Variants of an antibody Fv against a YhcU family protein

The starting design was an antibody Fv whose heavy and light chains lay across a largely helical face of the target, a YhcU family protein from Bacillaceae. All structures and outcomes described here were computed rather than measured. Residues are numbered sequentially along each chain.

Target sequence: MKIMYAVTPEQENYMHYLLHYFYTDIFPYYFDDEQIRQFEELGILSLDHEHVTYNGTMKEAFQIISALQSLITVIEHIGEHGEHEQYEWLFERNQNILARHGITFPFQARQFTRKRVLPCSMYVPATSQWVM

Starting design: VH: EVQLVQSGAEVKKPGESLKISCKGSGYDFPKYFIGWVRQMPGKGLEWMGDIVSEIGLTYYSEKFKVQVTISADKSISTAYLQWSSLKASDTAMYYCARGEAKYGNAFAYWGQGTLVTVSS VL: DIVMTQTPLSLSVTPGQPASISCRSSQSLINASGKIYLHWYLQKPGQSPQLLIYEGSNRYEGVPDRFSGSGSGTDFTLKISRVEAEDVGVYYCMQNMEAPITFGQGTKVEIK

At the centre of the site, heavy Phe33 and Asn105 rested against target Trp89, while heavy Asp50 formed a salt bridge with target Arg93. The second heavy loop extended over target Ser70, Thr73, His77, Tyr87 and Leu90. The light chain followed a polar stripe of helix formed by target Glu92, Asn96 and Arg100. This design was the initial running best.

The first candidate, light p.Lys35Phe/p.Tyr37Leu, produced looser predicted binding than the running best. Light Lys35 had formed a salt bridge with target Glu92, and light Tyr37 a hydrogen bond with target Asn96. The candidate could not be placed reliably, but neither hydrophobic replacement could have supplied those polar bonds.

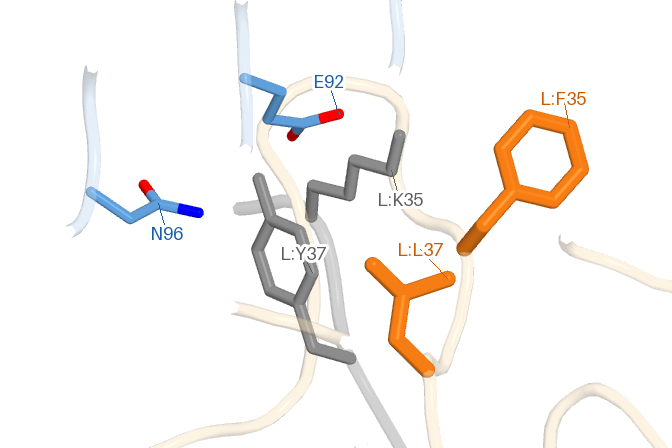
Light p.Lys35Phe/p.Tyr37Leu beside target Glu92 and Asn96, with old side chains in gray, new ones in orange and target residues in blue. Only one of the repeated predictions is pictured each time, with dashes for its possible hydrogen bonds; the text follows the consensus of the predictions, so the two can differ.

With heavy p.Tyr59Phe/p.Asn105Glu, the complex was expected to form less readily. Heavy Tyr59 had hydrogen-bonded to target Ser70 and Asn94 while lying against Leu90 and Arg93. Phenylalanine kept the ring without its hydroxyl, and glutamate put a charge at a position that had met target Trp89. Either could have been costly, and no dependable structure distinguished them.

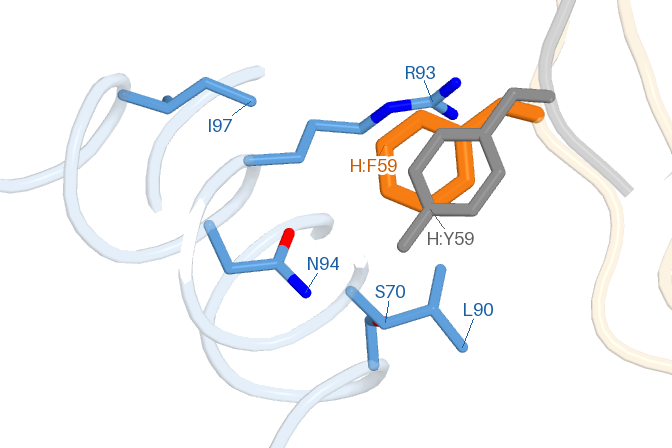
Heavy p.Tyr59Phe among target Ser70, Leu90, Arg93, Asn94 and Ile97.

The modelled affinity of heavy p.Lys31Val/p.Asp50Leu/p.Asn105Glu with light p.Asn96Asp probably sank below that of the running best. The edits removed the charges that had paired heavy Lys31 with target Glu83 and heavy Asp50 with target Arg93. They also put acids at positions bordering target Trp89. The new arrangement was uncertain, leaving both lost salt bridges and misplaced charge as plausible causes.

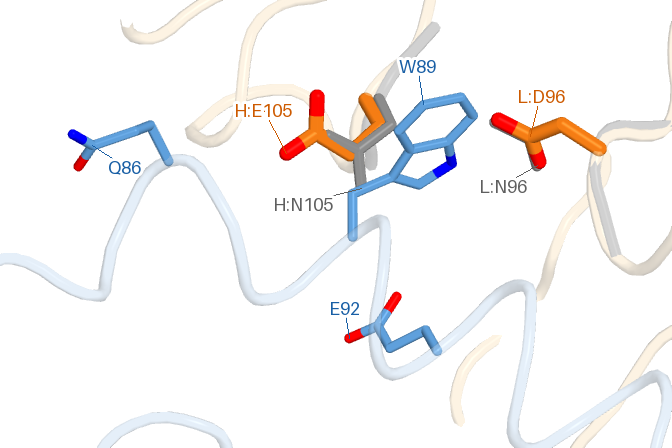
Heavy p.Asn105Glu and light p.Asn96Asp, laid onto the earlier pose, near target Gln86, Trp89 and Glu92.

Heavy p.Phe33Ala/p.Asp50Tyr with light p.Tyr37Asn/p.Met97His, assessed against the target, showed a computed loss in affinity. The heavy edits removed the ring beside target Trp89 and the acid facing target Arg93. Both light edits altered partners of target Asn96. With so much changed and no trustworthy placement, no single edit could be blamed.

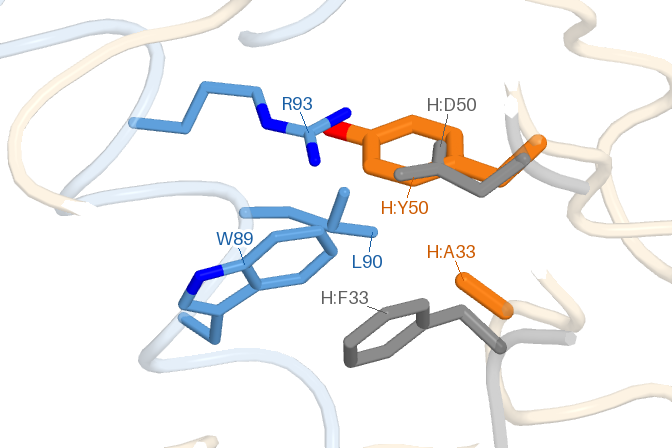
Heavy p.Phe33Ala/p.Asp50Tyr, laid onto the earlier pose, with target Trp89, Leu90 and Arg93.

According to the structural model, heavy p.Ala101Gly left binding about the same. This alanine in the third heavy loop had no persistent contact with the target, and neither did glycine, so the methyl group appeared to matter little in this setting. The edit was not kept.

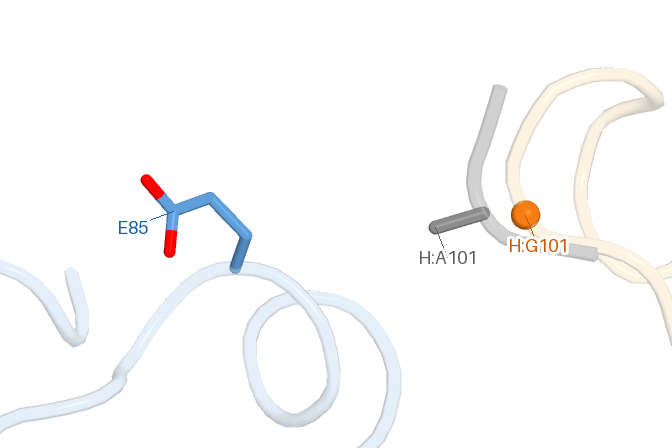
Heavy p.Ala101Gly with target Glu85.

Heavy p.Lys31Arg/p.Ile55Val/p.Tyr59Arg with light p.Met97Asp gave looser predicted binding than the running best, and its position on the target was unresolved. Arginine preserved the charge at heavy position 31, but valine shortened the side chain facing target His77 and Tyr87. Charged residues also replaced the tyrosine against target Leu90 and the methionine against target Asn96. Poorer packing was a reasonable, though unconfirmed, explanation.

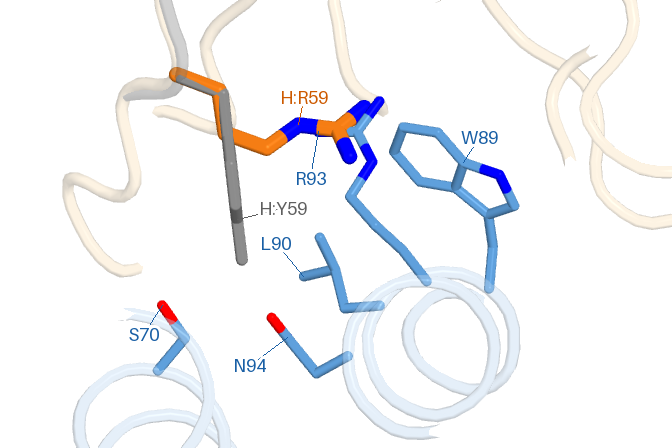
Heavy p.Tyr59Arg, laid onto the earlier pose, among target Ser70, Trp89, Leu90, Arg93 and Asn94.

When the binder underwent heavy p.Asn105Tyr and light p.Ala99Gly, its complex was predicted to form less readily. Heavy Asn105 had leaned on target Trp89, whereas light Ala99 had only grazed target Arg93 and Arg100. No clear pose emerged. The tyrosine may have crowded the tryptophan, or the glycine may have made the third light loop too flexible.

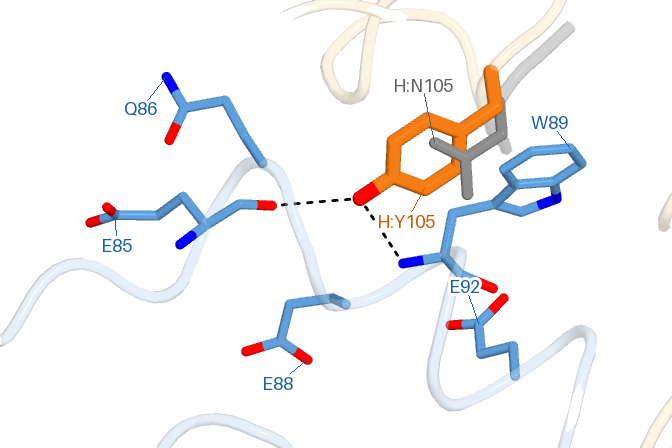
Heavy p.Asn105Tyr near target Glu85, Gln86, Glu88, Trp89 and Glu92.

For light p.Lys35His/p.Tyr37Asn, the computed affinity probably fell below that of the running best. Both replacements were polar, but histidine is shorter than lysine and mostly uncharged, and asparagine lacks the reach of tyrosine. Although the new contacts could not be established, the result suggested that polarity alone was insufficient to engage target Glu92 and Asn96.

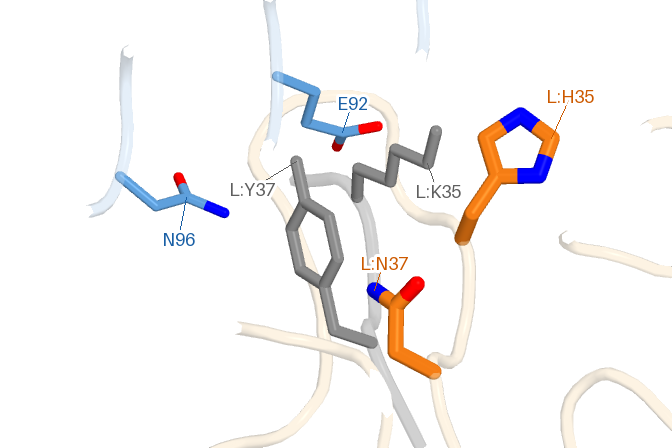
Light p.Lys35His/p.Tyr37Asn opposite target Glu92 and Asn96.

Candidate light p.Tyr37Gln/p.Glu98Asn showed essentially no change in predicted affinity. Light Gln37 lost the hydrogen bond to target Asn96, but light Asn98 supplied one, giving up the glutamate's salt bridge with target Arg100. Light Ala99 gained packing against target Arg93 and a backbone hydrogen bond to Arg100. Meanwhile light Lys35 parted from target Glu92, and heavy Glu54 lost its bond to target Tyr87. Gains and losses apparently balanced, and the starting design remained the running best.

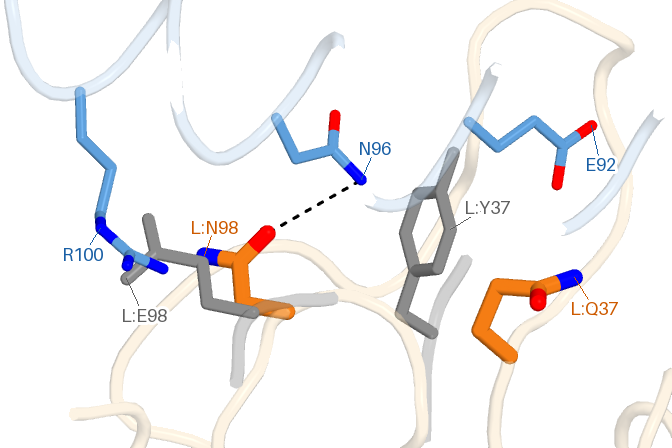
Light p.Tyr37Gln/p.Glu98Asn with target Glu92, Asn96 and Arg100.

In the structural model, heavy p.Ile55Leu/p.Asn105Gly greatly increased binding. Leucine lay against target His77 and Tyr87, as isoleucine had, while glycine only brushed target Trp89. New packing appeared between heavy Ala101 and target Gln86, and between light Ala99 and target Arg93. Leucine's different branching or the room left by glycine may have let the loops settle closer. The effects were not separated, and both edits entered the running best.

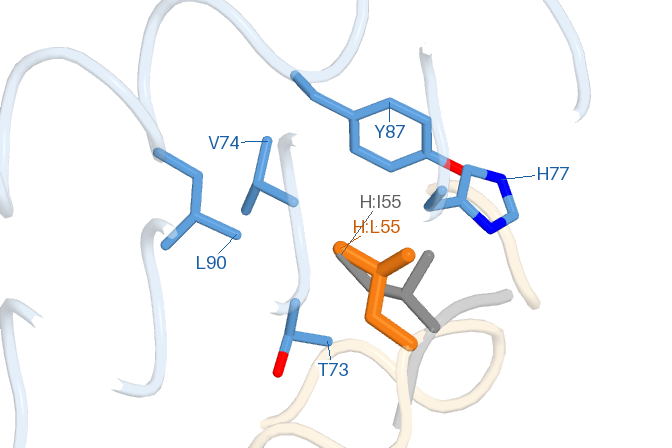
Heavy p.Ile55Leu among target Thr73, Val74, His77, Tyr87 and Leu90.

Light p.Gln27Lys/p.Glu98Trp, compared with this new running best, produced looser modelled binding. Lysine lost the glutamine's faint contact with target Arg100. Tryptophan lay against target Asn96 and Arg100, but gave up the glutamate's salt bridge to that arginine and its packing with target Ile97. Other contacts shifted in both directions. Removing an acid and adding a base near an arginine plausibly made for a poorer charge match.

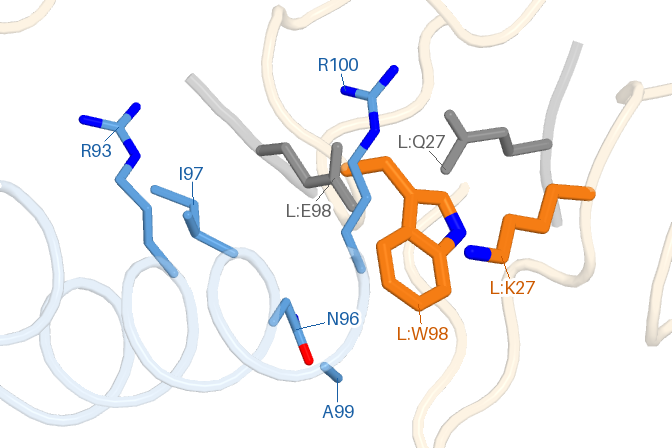
Light p.Gln27Lys/p.Glu98Trp beside target Arg93, Asn96, Ile97 and Arg100.

With heavy p.Lys31Asn/p.Phe33Met/p.Gly105Val and light p.Asn96Tyr, the complex was expected to assemble less readily. Heavy position 31 traded its salt bridge with target Glu83 for a hydrogen bond to target Tyr87. Heavy Met33 kept contact with target Trp89 but not Leu90. Heavy Val105 also met the tryptophan, while light position 96 lost touch with it, and heavy Glu54 lost its hydrogen bond to target His77. The new contacts seemed not to repay these losses.

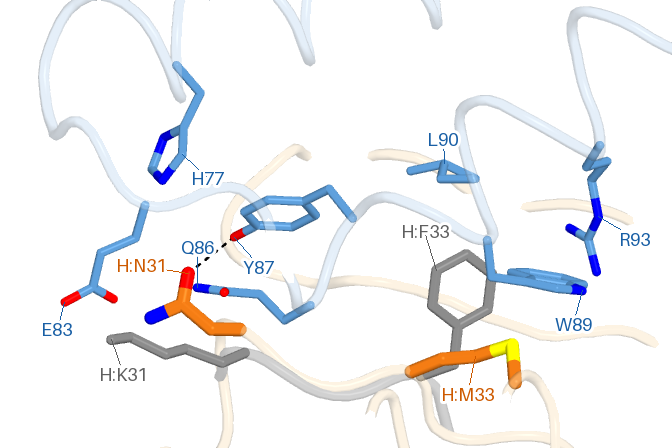
Heavy p.Lys31Asn/p.Phe33Met with target Glu83, Gln86, Tyr87, Trp89 and Leu90.

The predicted affinity of light p.Gln27Leu probably stayed level with that of the running best. Glutamine and leucine each merely skimmed target Arg100, consistent with a rim position that accepted either a polar or a hydrophobic side chain. Glutamine was retained.

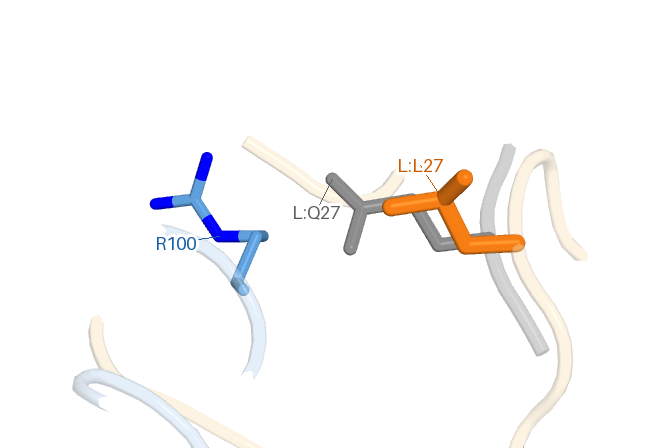
Light p.Gln27Leu next to target Arg100.

Heavy p.Leu55Trp/p.Gly105Leu, evaluated against the target, showed a large loss in computed affinity. Heavy Leu55 had fitted against target His77 and Tyr87, and heavy Gly105 had sat at the edge of target Trp89. Both replacements added considerable bulk. Crowding was the likely cause, although no reliable structure showed where it arose.

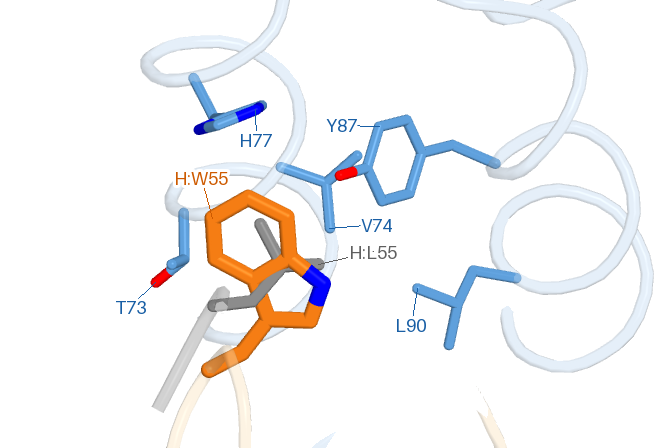
Heavy p.Leu55Trp among target Thr73, Val74, His77, Tyr87 and Leu90.

According to the model, heavy p.Phe33Leu/p.Gly105Arg sharply decreased binding and left the pose in doubt. Leucine replaced the ring that had covered target Trp89 and Leu90, and a long, charged arginine replaced the glycine beside Trp89. The result fitted the idea of limited room at heavy position 105, without excluding a cost from the leucine.

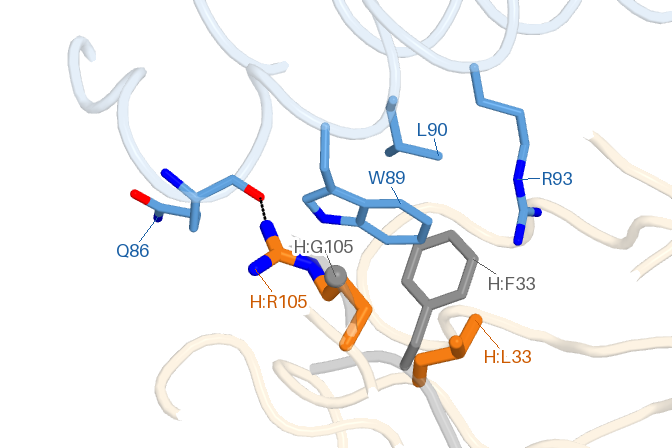
Heavy p.Phe33Leu/p.Gly105Arg near target Gln86, Trp89, Leu90 and Arg93.

Heavy p.Phe33Ser produced far tighter predicted binding than the running best. Serine still touched target Trp89, though no longer Leu90. Heavy Val52 now pressed against target Tyr87 and Trp89, and heavy Lys31 gained a backbone hydrogen bond to target Tyr87. The gain belonged to this edit alone, and suggested that the phenyl ring had held neighbouring residues away from the target. Alanine here had fared poorly, but alongside other edits, including the removal of heavy Asp50. Serine was carried forward.

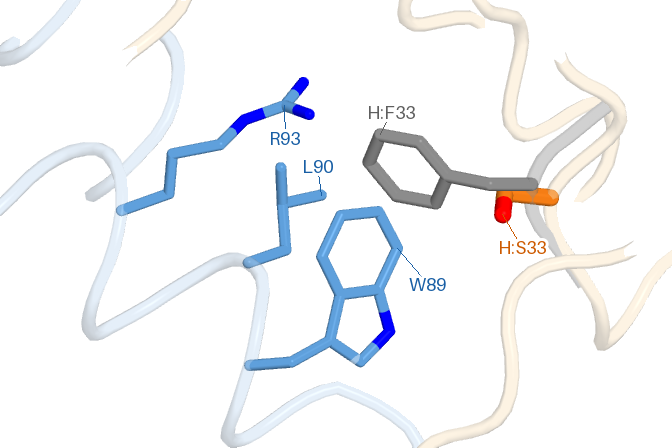
Heavy p.Phe33Ser facing target Trp89, Leu90 and Arg93.

After heavy p.Ile34Leu/p.Ala101Pro/p.Gly105Asn and light p.Ala99Thr, the complex was predicted to form more readily. Heavy Pro101 lay against target Trp89, whereas alanine had met Gln86, and the restored heavy Asn105 also engaged the tryptophan. Light Thr99 kept the contact with target Arg93, and heavy position 34 stayed out of the interface. Light Tyr37 gained a hydrogen bond to target Asn96 and heavy Glu54 gained packing with target Tyr87, while heavy-chain hydrogen bonds to target His77 and Asn94 lapsed. Proline often stacks well on aromatic rings, but its share was not isolated. All four edits were kept.

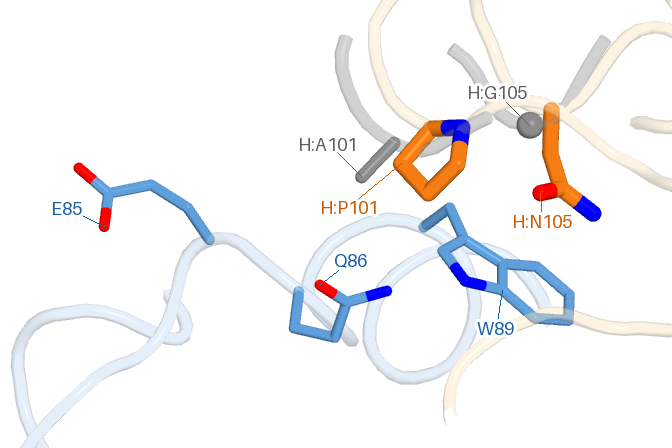
Heavy p.Ala101Pro/p.Gly105Asn with target Glu85, Gln86 and Trp89.

That candidate was the best of the series, and its predicted binding ranked far above the start. It carried heavy p.Phe33Ser/p.Ile34Leu/p.Ile55Leu/p.Ala101Pro and light p.Ala99Thr, with heavy position 105 back at asparagine, and its interface was modelled with confidence.

Final design: VH: EVQLVQSGAEVKKPGESLKISCKGSGYDFPKYSLGWVRQMPGKGLEWMGDIVSELGLTYYSEKFKVQVTISADKSISTAYLQWSSLKASDTAMYYCARGEPKYGNAFAYWGQGTLVTVSS VL: DIVMTQTPLSLSVTPGQPASISCRSSQSLINASGKIYLHWYLQKPGQSPQLLIYEGSNRYEGVPDRFSGSGSGTDFTLKISRVEAEDVGVYYCMQNMETPITFGQGTKVEIK

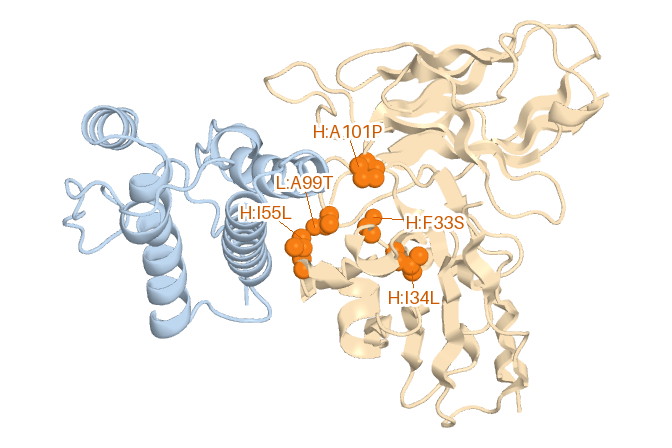
The whole final complex, with the target in pale blue, the binder in pale orange and side chains that differ from the start as orange spheres.

Overall, the predictions favored a binder that surrounded target Trp89 with compact side chains: serine at heavy position 33, valine at 52, proline at 101, and asparagine or glycine at 105. Of these, only serine's benefit was shown by a lone edit. Alongside them, heavy Glu54 and a medium-sized aliphatic residue, heavy Leu55, covered target His77 and Tyr87, while heavy Leu57 and Tyr59 spanned target Ser70, Thr73 and Leu90.

The favored designs also met the target's charges with opposite ones, pairing heavy Asp50 with target Arg93, light Lys35 with target Glu92, and light Glu98 with target Arg100. Light Tyr37 and Met97 held target Asn96 through side-chain and backbone hydrogen bonds. Some light-chain bonds appeared exchangeable when others formed in their place. The changes to avoid, judged mostly from combined edits, were a large ring at heavy position 33 or 55, a bulky, hydrophobic or charged side chain at heavy position 105, and the removal of salt bridges or hydrogen bonds without compensation.